# Side-chain variants of a minibinder against a DUF1108 family protein

A tryptophan at the very end of the target chain marked one edge of the binding site on this DUF1108 family protein. From there the site ran along a hydrophobic helical face and past several acidic side chains to a loop and its neighbouring strands. All structures and outcomes reported here were computed with a structural model and, though plausible, have not been checked by experiment.

Target sequence: MYYEIGEIIRKNIHVNGFDFKLFILKGHMGISIQVKDMNNVPIKHAYVVDENDLDMASELFNQAIDEWIEENTDEQDRLINLVMRW

Starting binder sequence: SEELIRLFGELFELEMRKLAVQLRFRRGYKRLKKLAAEAKASQARGEGIPPELLREMKRIARELMRLKAILRRLRAQIIAVNRRIEPALEAQ

Backbone model:
């Protein structure tokens, strides 16, 4: 993906029933990428100096989003409560 | 402005504290999942759950409950700081 310096991309993305805010800013030193939840709490921030590294960064963002979803559903609470009832 | 500098400093400190607690939670949760799988396998063999395994799992579960409460508090604090930063940025 090709960006011009000063270009800002603001985009909502949807994953597994949850919405996230994606921000991409091209600076002269590299590209800043950030994902936030809908309350503007940061989930992941990365800075890539070479546009060719964007694909490598996307896996880390997908992992961070999946971890956020697990933390923000009742999946973790269900296991904890099961253990406590045992 | 001096206020924005202070607010970004506060946000950074809260985010660093949240990250540290988050990493502790994730390590404990990964271990709890592993132990719970061992306990379920033992039950499936008709062997029950060894008492020492159950004690360890409950100790971890209690710690995770405590860490979740801390994470909820830190999240609320971060949201509050963001609400103060957002209008100040838009005014510039």
């Amino acid at each position: 993906m090709y960006y011009e310096i000063g270009e800002i991309i603001r985009k909502n993305i949807h994953v597994n029933g949850f919405d996230f805010k994606l921000f991409i800013l091209k600076g002269h030193m590299g590209i800043s990428i950030q994902v936030k939840d809908m309350n503007n709490v940061p989930i992941k921030h990365a800075y890539v100096v070479d546009e060719n590294d964007l694909d490598m960064a996307s896996e880390l963002f997908n992992q961070a989003i999946d971890e956020w979803i697990e933390e923000n559903t009742d999946e973790q609470d269900r296991l904890i409560n099961l253990v406590m009832r045992w | 402005s001096e206020e924005l500098i202070r607010l970004f400093g506060e946000l950074f400190e809260l985010e660093m504290r949240k990250l540290a607690v988050q990493l502790r939670f994730r390590r404990g949760y990964k271990r709890l999942k592993k132990l719970a799988a061992e306990a379920k396998a033992s039950q499936a063999r008709g062997e029950g759950i060894p008492p020492e395994l159950l004690r360890e799992m409950k100790r971890i579960a209690r710690e995770l409950m405590r860490l979740k409460a801390i994470l909820r508090r830190l999240r609320a604090q971060i949201i509050a700081v963001n609400r103060r930063i957002e209008p100040a940025l838009e005014a510039q």

The 92-residue binder consisted of two helices. Residues around the turn between them surrounded target Trp86, while Leu32, Ala61, Leu64 and Met65 covered target Leu79, Ile80, Val83 and Met84. Each candidate was made from, and compared with, the best design so far, called the baseline. Residues belong to the binder unless marked as the target's.

## 1. L19R

L19R left predicted affinity about the same and was not kept. Neither leucine nor arginine at this helix 1 position made a lasting contact with the target, although Glu86 gained a hydrogen bond to target Asn40.

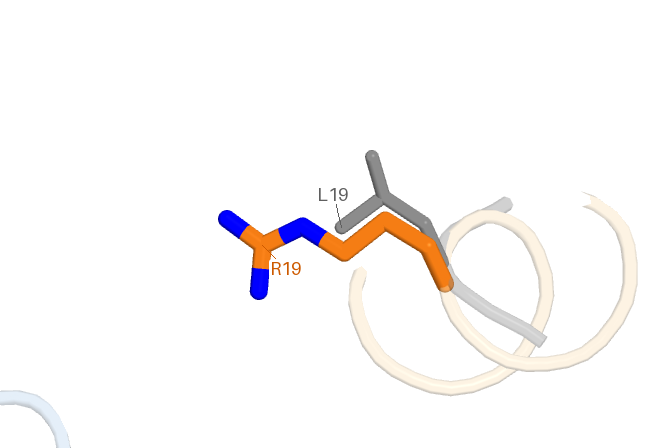
L19R is shown with the old side chain gray and the new one orange; target residues, blue in other close-ups, are too distant to be drawn. Throughout, dashed lines are the polar contacts of just the one model drawn; the description keeps to bonds found in a majority of the models.

## 2. F25Y/P87A

F25Y/P87A was about as likely to bind as the baseline, by the model, and was set aside. Tyr25 preserved the phenylalanine's packing against target Gln76 and added a hydrogen bond to it. Lys68 lost its own bond to that glutamine, so the changes may have cancelled. Position 87 stayed out of the interface.

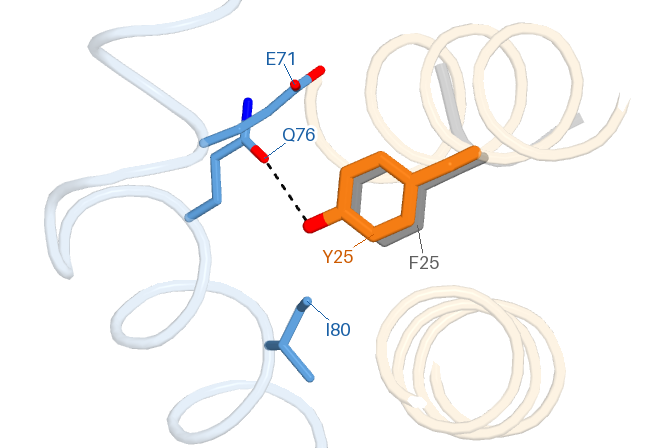
F25Y is shown with target Glu71, Gln76 and Ile80.

## 3. F8Y

With F8Y, predicted affinity held steady and the baseline stood. Neither aromatic ring, early in helix 1, engaged the target in this pose, leaving the added hydroxyl without a target partner. Lys68 again lost its hydrogen bond to target Gln76.

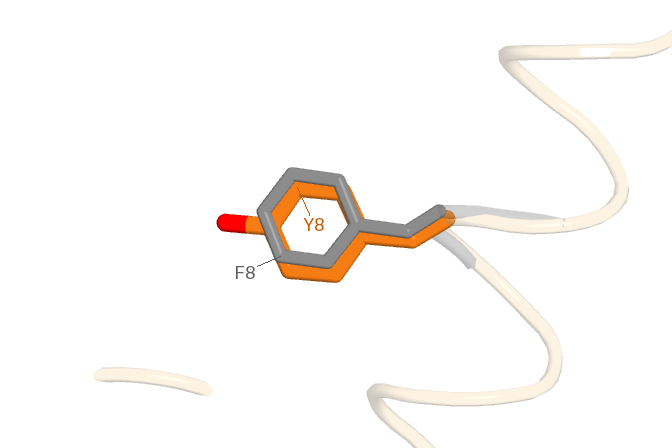
F8Y is shown with the old binder overlaid on the new pose and no target residue within drawing range.

## 4. M57L/R75K

M57L/R75K, both in helix 2, gave a comparable predicted binder and was not retained. Leu57 maintained the contact with target Trp86 and also reached target Val83, while Lys58 withdrew from target Val83 and Met84. Lys75 gave up the arginine's salt bridge to target Asp37 and only grazed target Val41, suggesting that these interactions were dispensable.

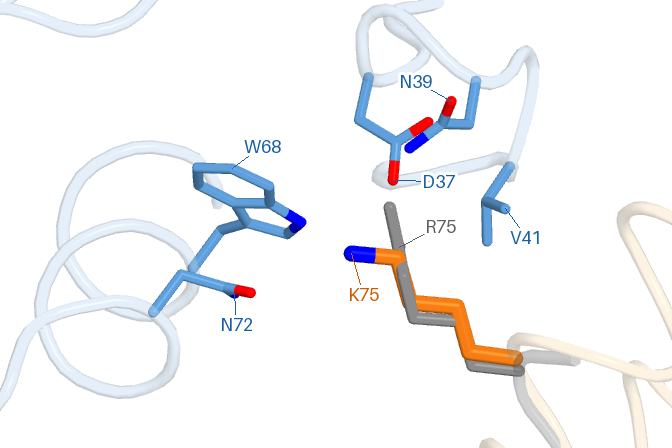
R75K is shown with target Asp37, Asn39, Val41, Trp68 and Asn72.

## 5. Q22M/N82I

Predicted affinity rose sharply with Q22M/N82I, which became the baseline. In helix 1, Gln22 had only brushed target Glu71, whereas Met22 lay against target Glu67. In helix 2, Ile82 exchanged the asparagine's hydrogen bond to the backbone of target Asn40 for packing against target Pro42, Lys44 and His45.

Elsewhere, Phe8 met target His45 and Tyr47, Glu15 formed a salt bridge with target Lys44, and Arg75 released target Asp37 and Val41. Nonpolar side chains probably suited the proline ring and the carbon-rich parts of the polar target residues, but neither mutation could be credited separately.

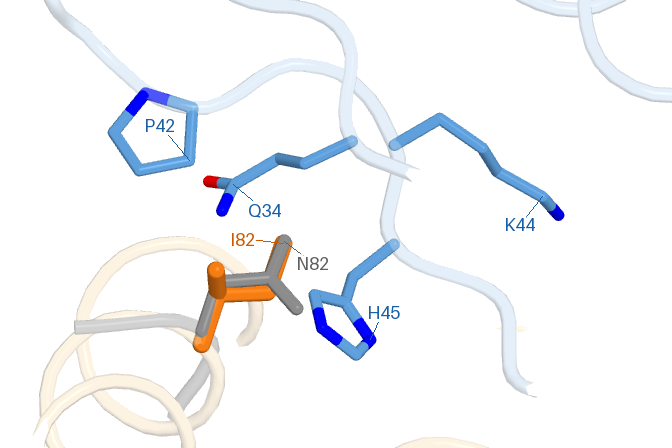
N82I is shown with target Gln34, Pro42, Lys44 and His45, with the old binder overlaid on the new pose.

## 6. L19R

On this baseline, L19R produced a better predicted binder and was carried forward. Leu19 had no stable partner, but Arg19 formed a salt bridge with target Glu67. Met22 also reached target Glu71, while Ala36 lost touch with target Trp86. The same mutation had been neutral in candidate 1, so Q22M/N82I had probably brought the acidic helix within the arginine's reach.

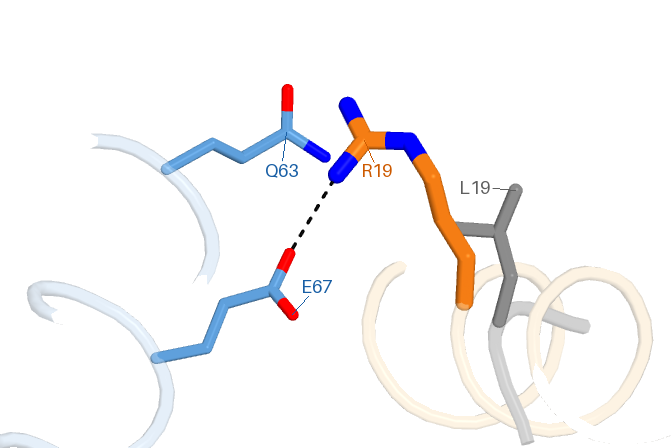
L19R is shown with target Gln63 and Glu67.

## 7. F8E/L32M

F8E/L32M made no appreciable difference to predicted affinity and was dropped. Glu8 replaced the ring contact with target Tyr47 by a hydrogen bond to target His45. Met32 covered target Leu79 and Val83, as leucine had, and extended to target Ile80. The broader hydrophobic coverage brought no evident advantage in this pairing.

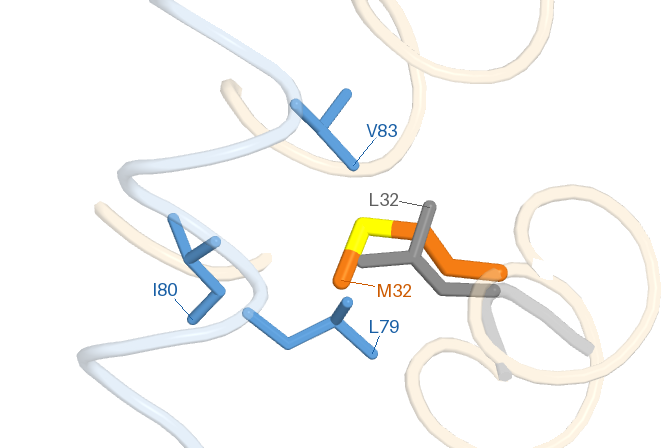
L32M is shown with target Leu79, Ile80 and Val83.

## 8. I79L/R83V

I79L/R83V was far less likely to bind, by the model, and was rejected. Both positions lay in helix 2, facing the target loop. Leu79 still contacted target Val41 and added target Pro42, but Val83 lost the arginine's contact with that proline, and Ile82 parted from target Lys44. Valine may have been too short, although a cost from Leu79 could not be excluded.

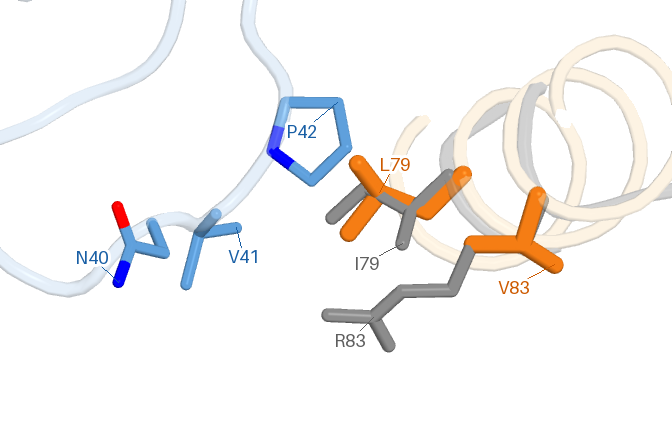
I79L/R83V is shown with target Asn40, Val41 and Pro42.

## 9. L64M/I85Q

Predicted affinity was essentially unchanged by L64M/I85Q, so the baseline remained. Met64 rested against target Ile80 just as leucine had. Gln85 packed against and hydrogen-bonded to target His45, which isoleucine had scarcely reached, and Tyr29 gained a hydrogen bond to target Glu75. These added contacts did not explain the flat result.

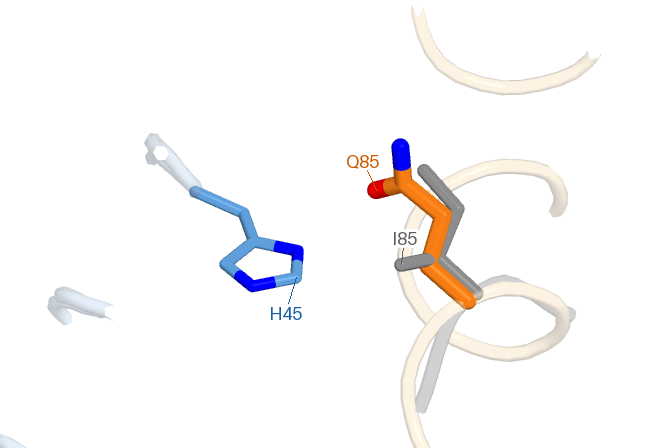
I85Q is shown with target His45.

## 10. L54N/R83K

L54N/R83K matched the baseline as a predicted binder and was not adopted. Asn54 largely surrendered the leucine's contact with target Trp86, while Ala36 regained contact with that ring. Lys83 stayed against target Pro42, consistent with its long aliphatic stem standing in for that of arginine.

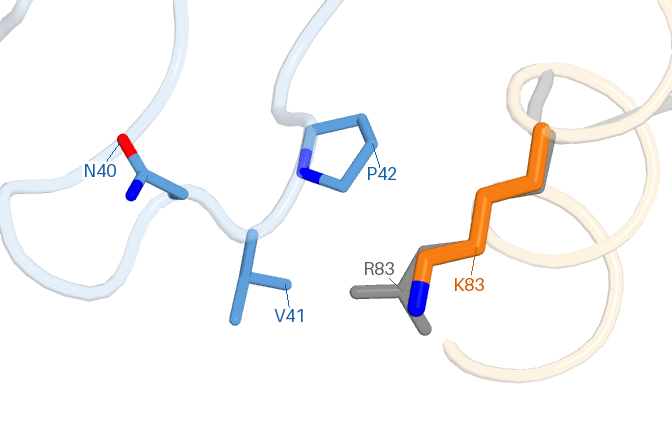
R83K is shown with target Asn40, Val41 and Pro42.

## 11. E38K/K40I

By the model, E38K/K40I was neither more nor less likely to bind, and it was left behind. Position 38, late in helix 1, did not engage the target with either charge. Ile40 took over the lysine's packing against target Trp86, which suggested that this contact did not need a positive charge.

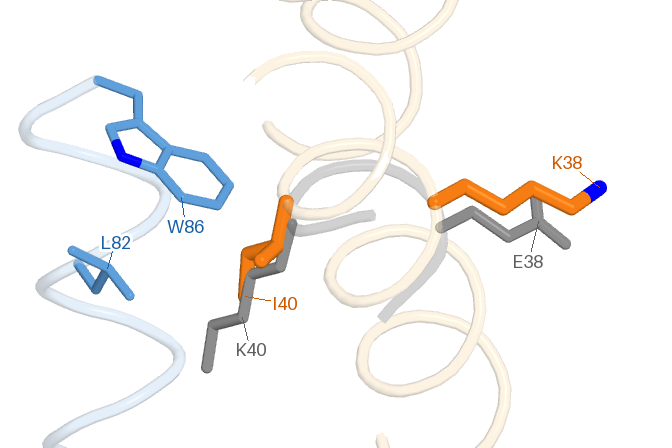
E38K/K40I is shown with target Leu82 and Trp86.

## 12. M57G/K58Q

M57G/K58Q yielded similar predicted affinity and was not kept. Glycine removed most of the methionine's contact with target Trp86, and Lys40 also left that ring. Whereas Lys58 had leaned on target Met84, Gln58 touched target Val83 and hydrogen-bonded to the backbone of both residues, possibly offsetting the lost packing.

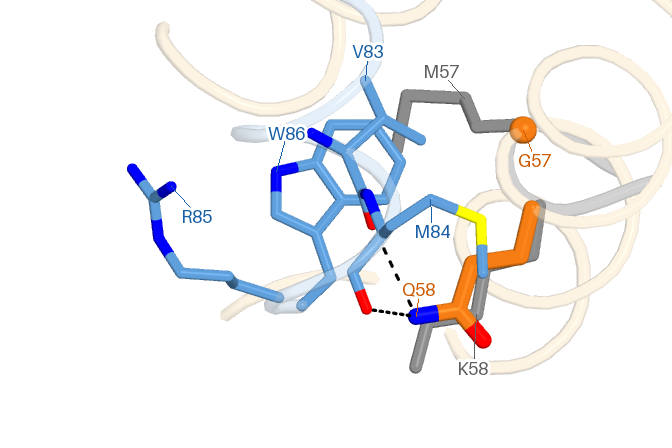
M57G/K58Q is shown with target Val83, Met84, Arg85 and Trp86.

## 13. R75A/R83I

Predicted affinity fell steeply with R75A/R83I, and the pair was discarded. Ala75 lost only the arginine's marginal contacts, while Ile83 no longer reached target Pro42. The binder shifted, separating Phe8 from target Tyr47 and breaking the salt bridges from Glu15 to target Lys44 and from Lys18 to target Glu71. New bridges from Arg26 and Lys33 evidently did not compensate. Together with candidate 8, this suggested that β-branched residues suited position 83 poorly, though neither was tested alone.

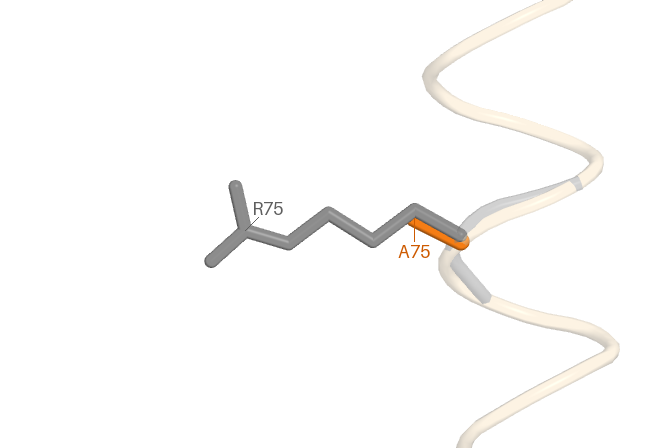
R75A is shown with the old binder overlaid on the new pose and no target residue near enough to draw.

## 14. K68Q/L89K

K68Q/L89K, in helix 2, was a poorer predicted binder and was not retained. The salt bridge from Lys68 to target Asp77 became a hydrogen bond from neutral glutamine. Lys89 only skimmed target Tyr47, against which leucine had rested. Losing the charge pair, the hydrophobic contact or both could have caused the decline.

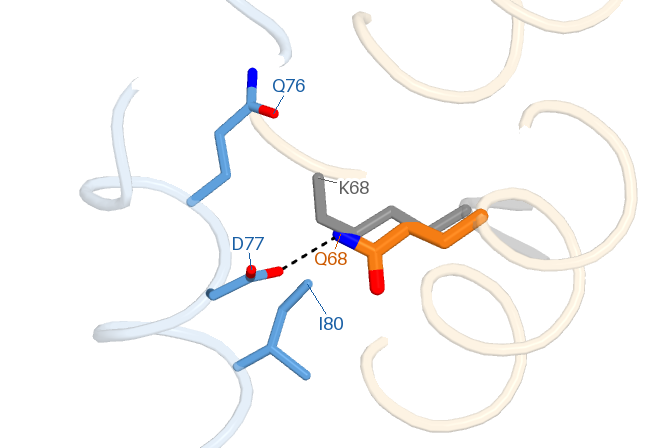
K68Q is shown with target Gln76, Asp77 and Ile80.

## 15. K68T/I82V

The model rated K68T/I82V much less likely to bind, and the baseline stood. Thr68 did not reach target Asp77. The smaller Val82 left target Pro42, Lys44 and His45 for target Asn40, the partner of the original asparagine. The pose moved, and Phe8, Glu15 and Lys18 lost the same interactions as in candidate 13. Isoleucine's extra bulk may have helped seat this end of the binder, but its effect could not be separated from that of Lys68.

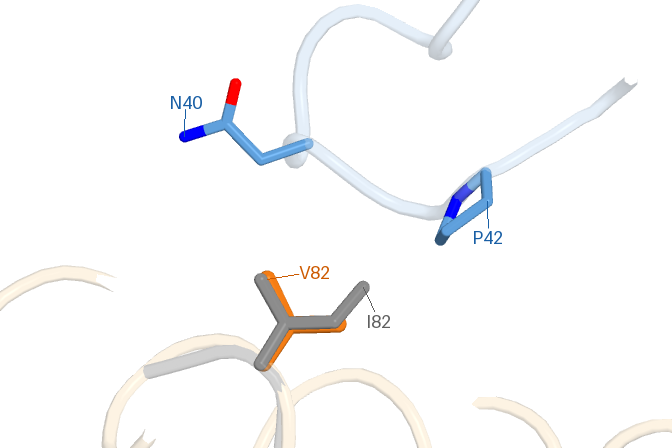
I82V is shown with target Asn40 and Pro42, with the old binder overlaid on the new pose.

## 16. F8Y/F25N

F8Y/F25N raised predicted affinity and became the baseline. Tyr8 kept the ring contact with target Tyr47 and added packing and a hydrogen bond with target His45. Asn25 traded packing against target Gln76 and Ile80 for a hydrogen bond to that glutamine, and nearby Tyr29 bonded to target Glu75.

Tyrosine may have helped by combining the aromatic contact of Phe8 with the polar contact of Glu8, in a pose that candidate 3 had lacked. The contribution of Asn25 was not isolated, however, so the credit belonged to the pair.

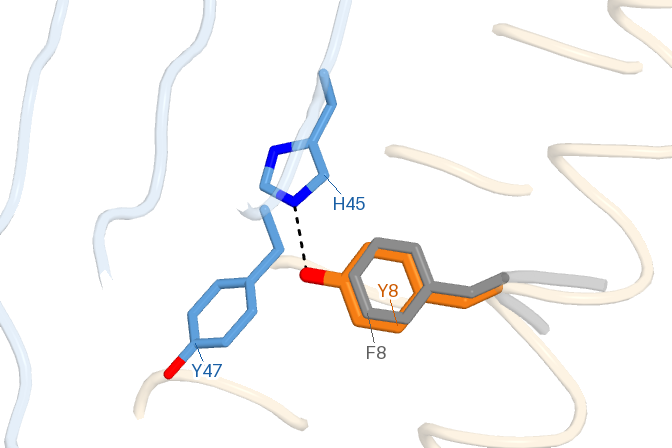
F8Y is shown with target His45 and Tyr47.

## 17. Y29M/R62F

Y29M/R62F was an equivalent predicted binder and was set aside. Met29 preserved packing against target Glu75, Gln76 and Leu79 but lacked the tyrosine's hydrogen bond to target Glu75, which paired with Lys33 instead. Phe62 lay against target Met84 as arginine had, suggesting that either side chain offered enough nonpolar surface.

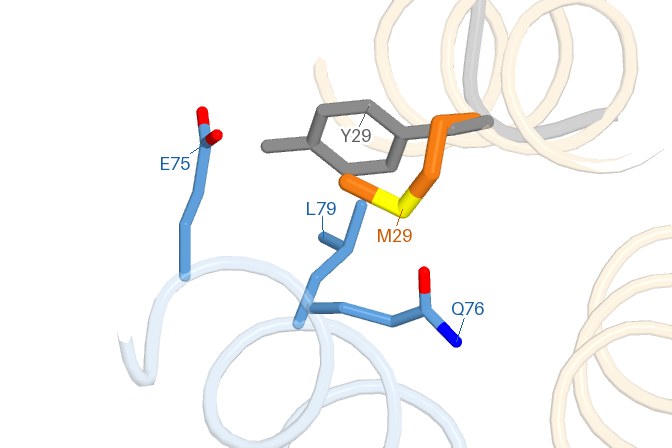
Y29M is shown with target Glu75, Gln76 and Leu79.

## 18. Y29S

Y29S left predicted affinity roughly where it was and was not adopted. Serine lost the tyrosine's hydrogen bond and packing, retaining only a glancing contact with target Gln76. Lys33 again formed a salt bridge with target Glu75, and Ala61 regained target Val83. These contacts may have compensated, or the ring may have contributed little.

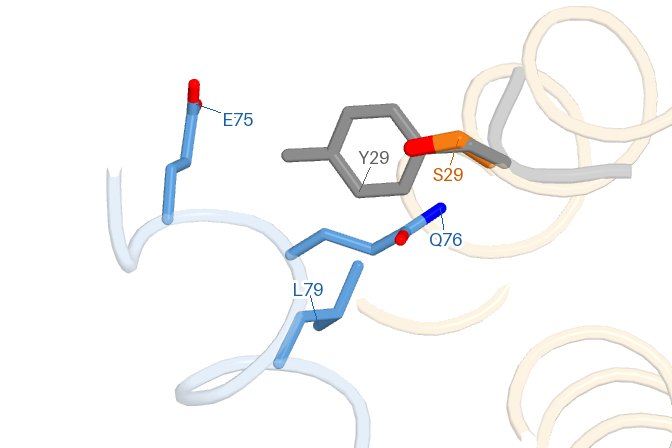
Y29S is shown with target Glu75, Gln76 and Leu79.

## 19. Q43M/R83Y

Q43M/R83Y was about as likely to bind as the baseline, by the model, and did not replace it. Met43 settled against target Trp86, which glutamine had hardly reached. Tyr83 maintained the contact with target Pro42, suggesting that an aromatic ring could cover the proline about as well as a long basic side chain.

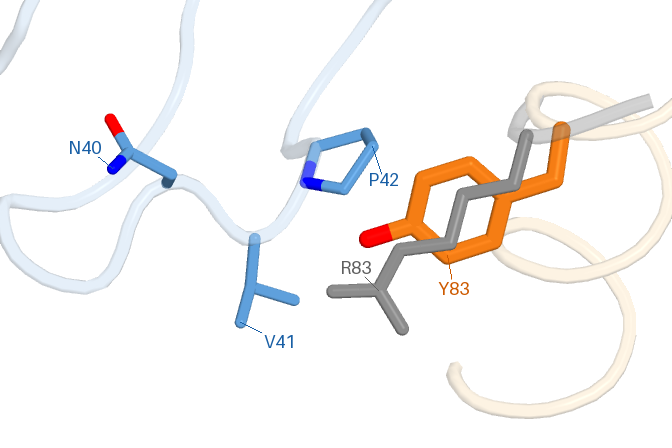
R83Y is shown with target Asn40, Val41 and Pro42.

## The best design and what the predictions favored

Candidate 16 was the best design overall and a far better predicted binder than the start. It carried F8Y/L19R/Q22M/F25N/N82I, and its interface was modelled with confidence.

Final binder sequence: SEELIRLYGELFELEMRKRAVMLRNRRGYKRLKKLAAEAKASQARGEGIPPELLREMKRIARELMRLKAILRRLRAQIIAVIRRIEPALEAQ

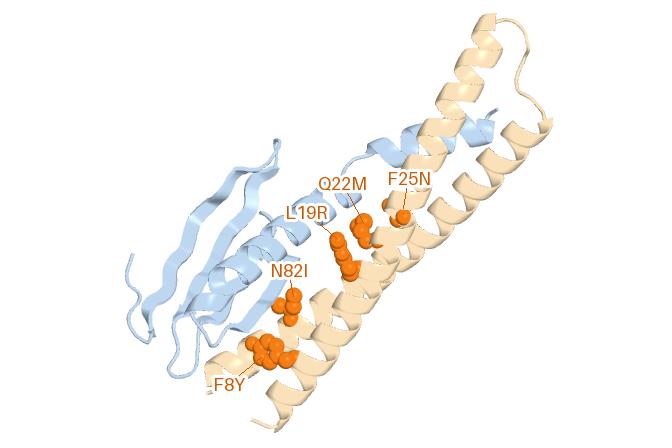
The whole final complex is shown with the target pale blue, the binder pale orange and the side chains that differ from the start as orange spheres.

The predictions favored a binder that covered the hydrophobic surface from target Leu79 to Trp86 while also seating against the target's loop and strands. The largest gain came jointly from nonpolar Ile82, against target Pro42, Lys44 and His45, and Met22, against the acidic helix. With those present, the model preferred a positive arginine at 19, opposite target Glu67. It also favored the combination of an aromatic hydrogen-bonding residue at 8, beside target His45 and Tyr47, with a small amide at 25, beside target Gln76.

Successful or tolerated candidates all kept Lys68 opposite target Asp77, leucine at 89, and a long or aromatic side chain at 83. The changes to avoid, by the model, were valine or isoleucine at 83, a neutral residue at 68, valine at 82 and lysine at 89, although each was seen only alongside another mutation. Substitutions around target Trp86 and at positions 29, 32, 62 and 64 were tolerated without gain. The steepest predicted losses all accompanied a disturbed fit of position 82 or 83 against target Pro42 and its neighbours.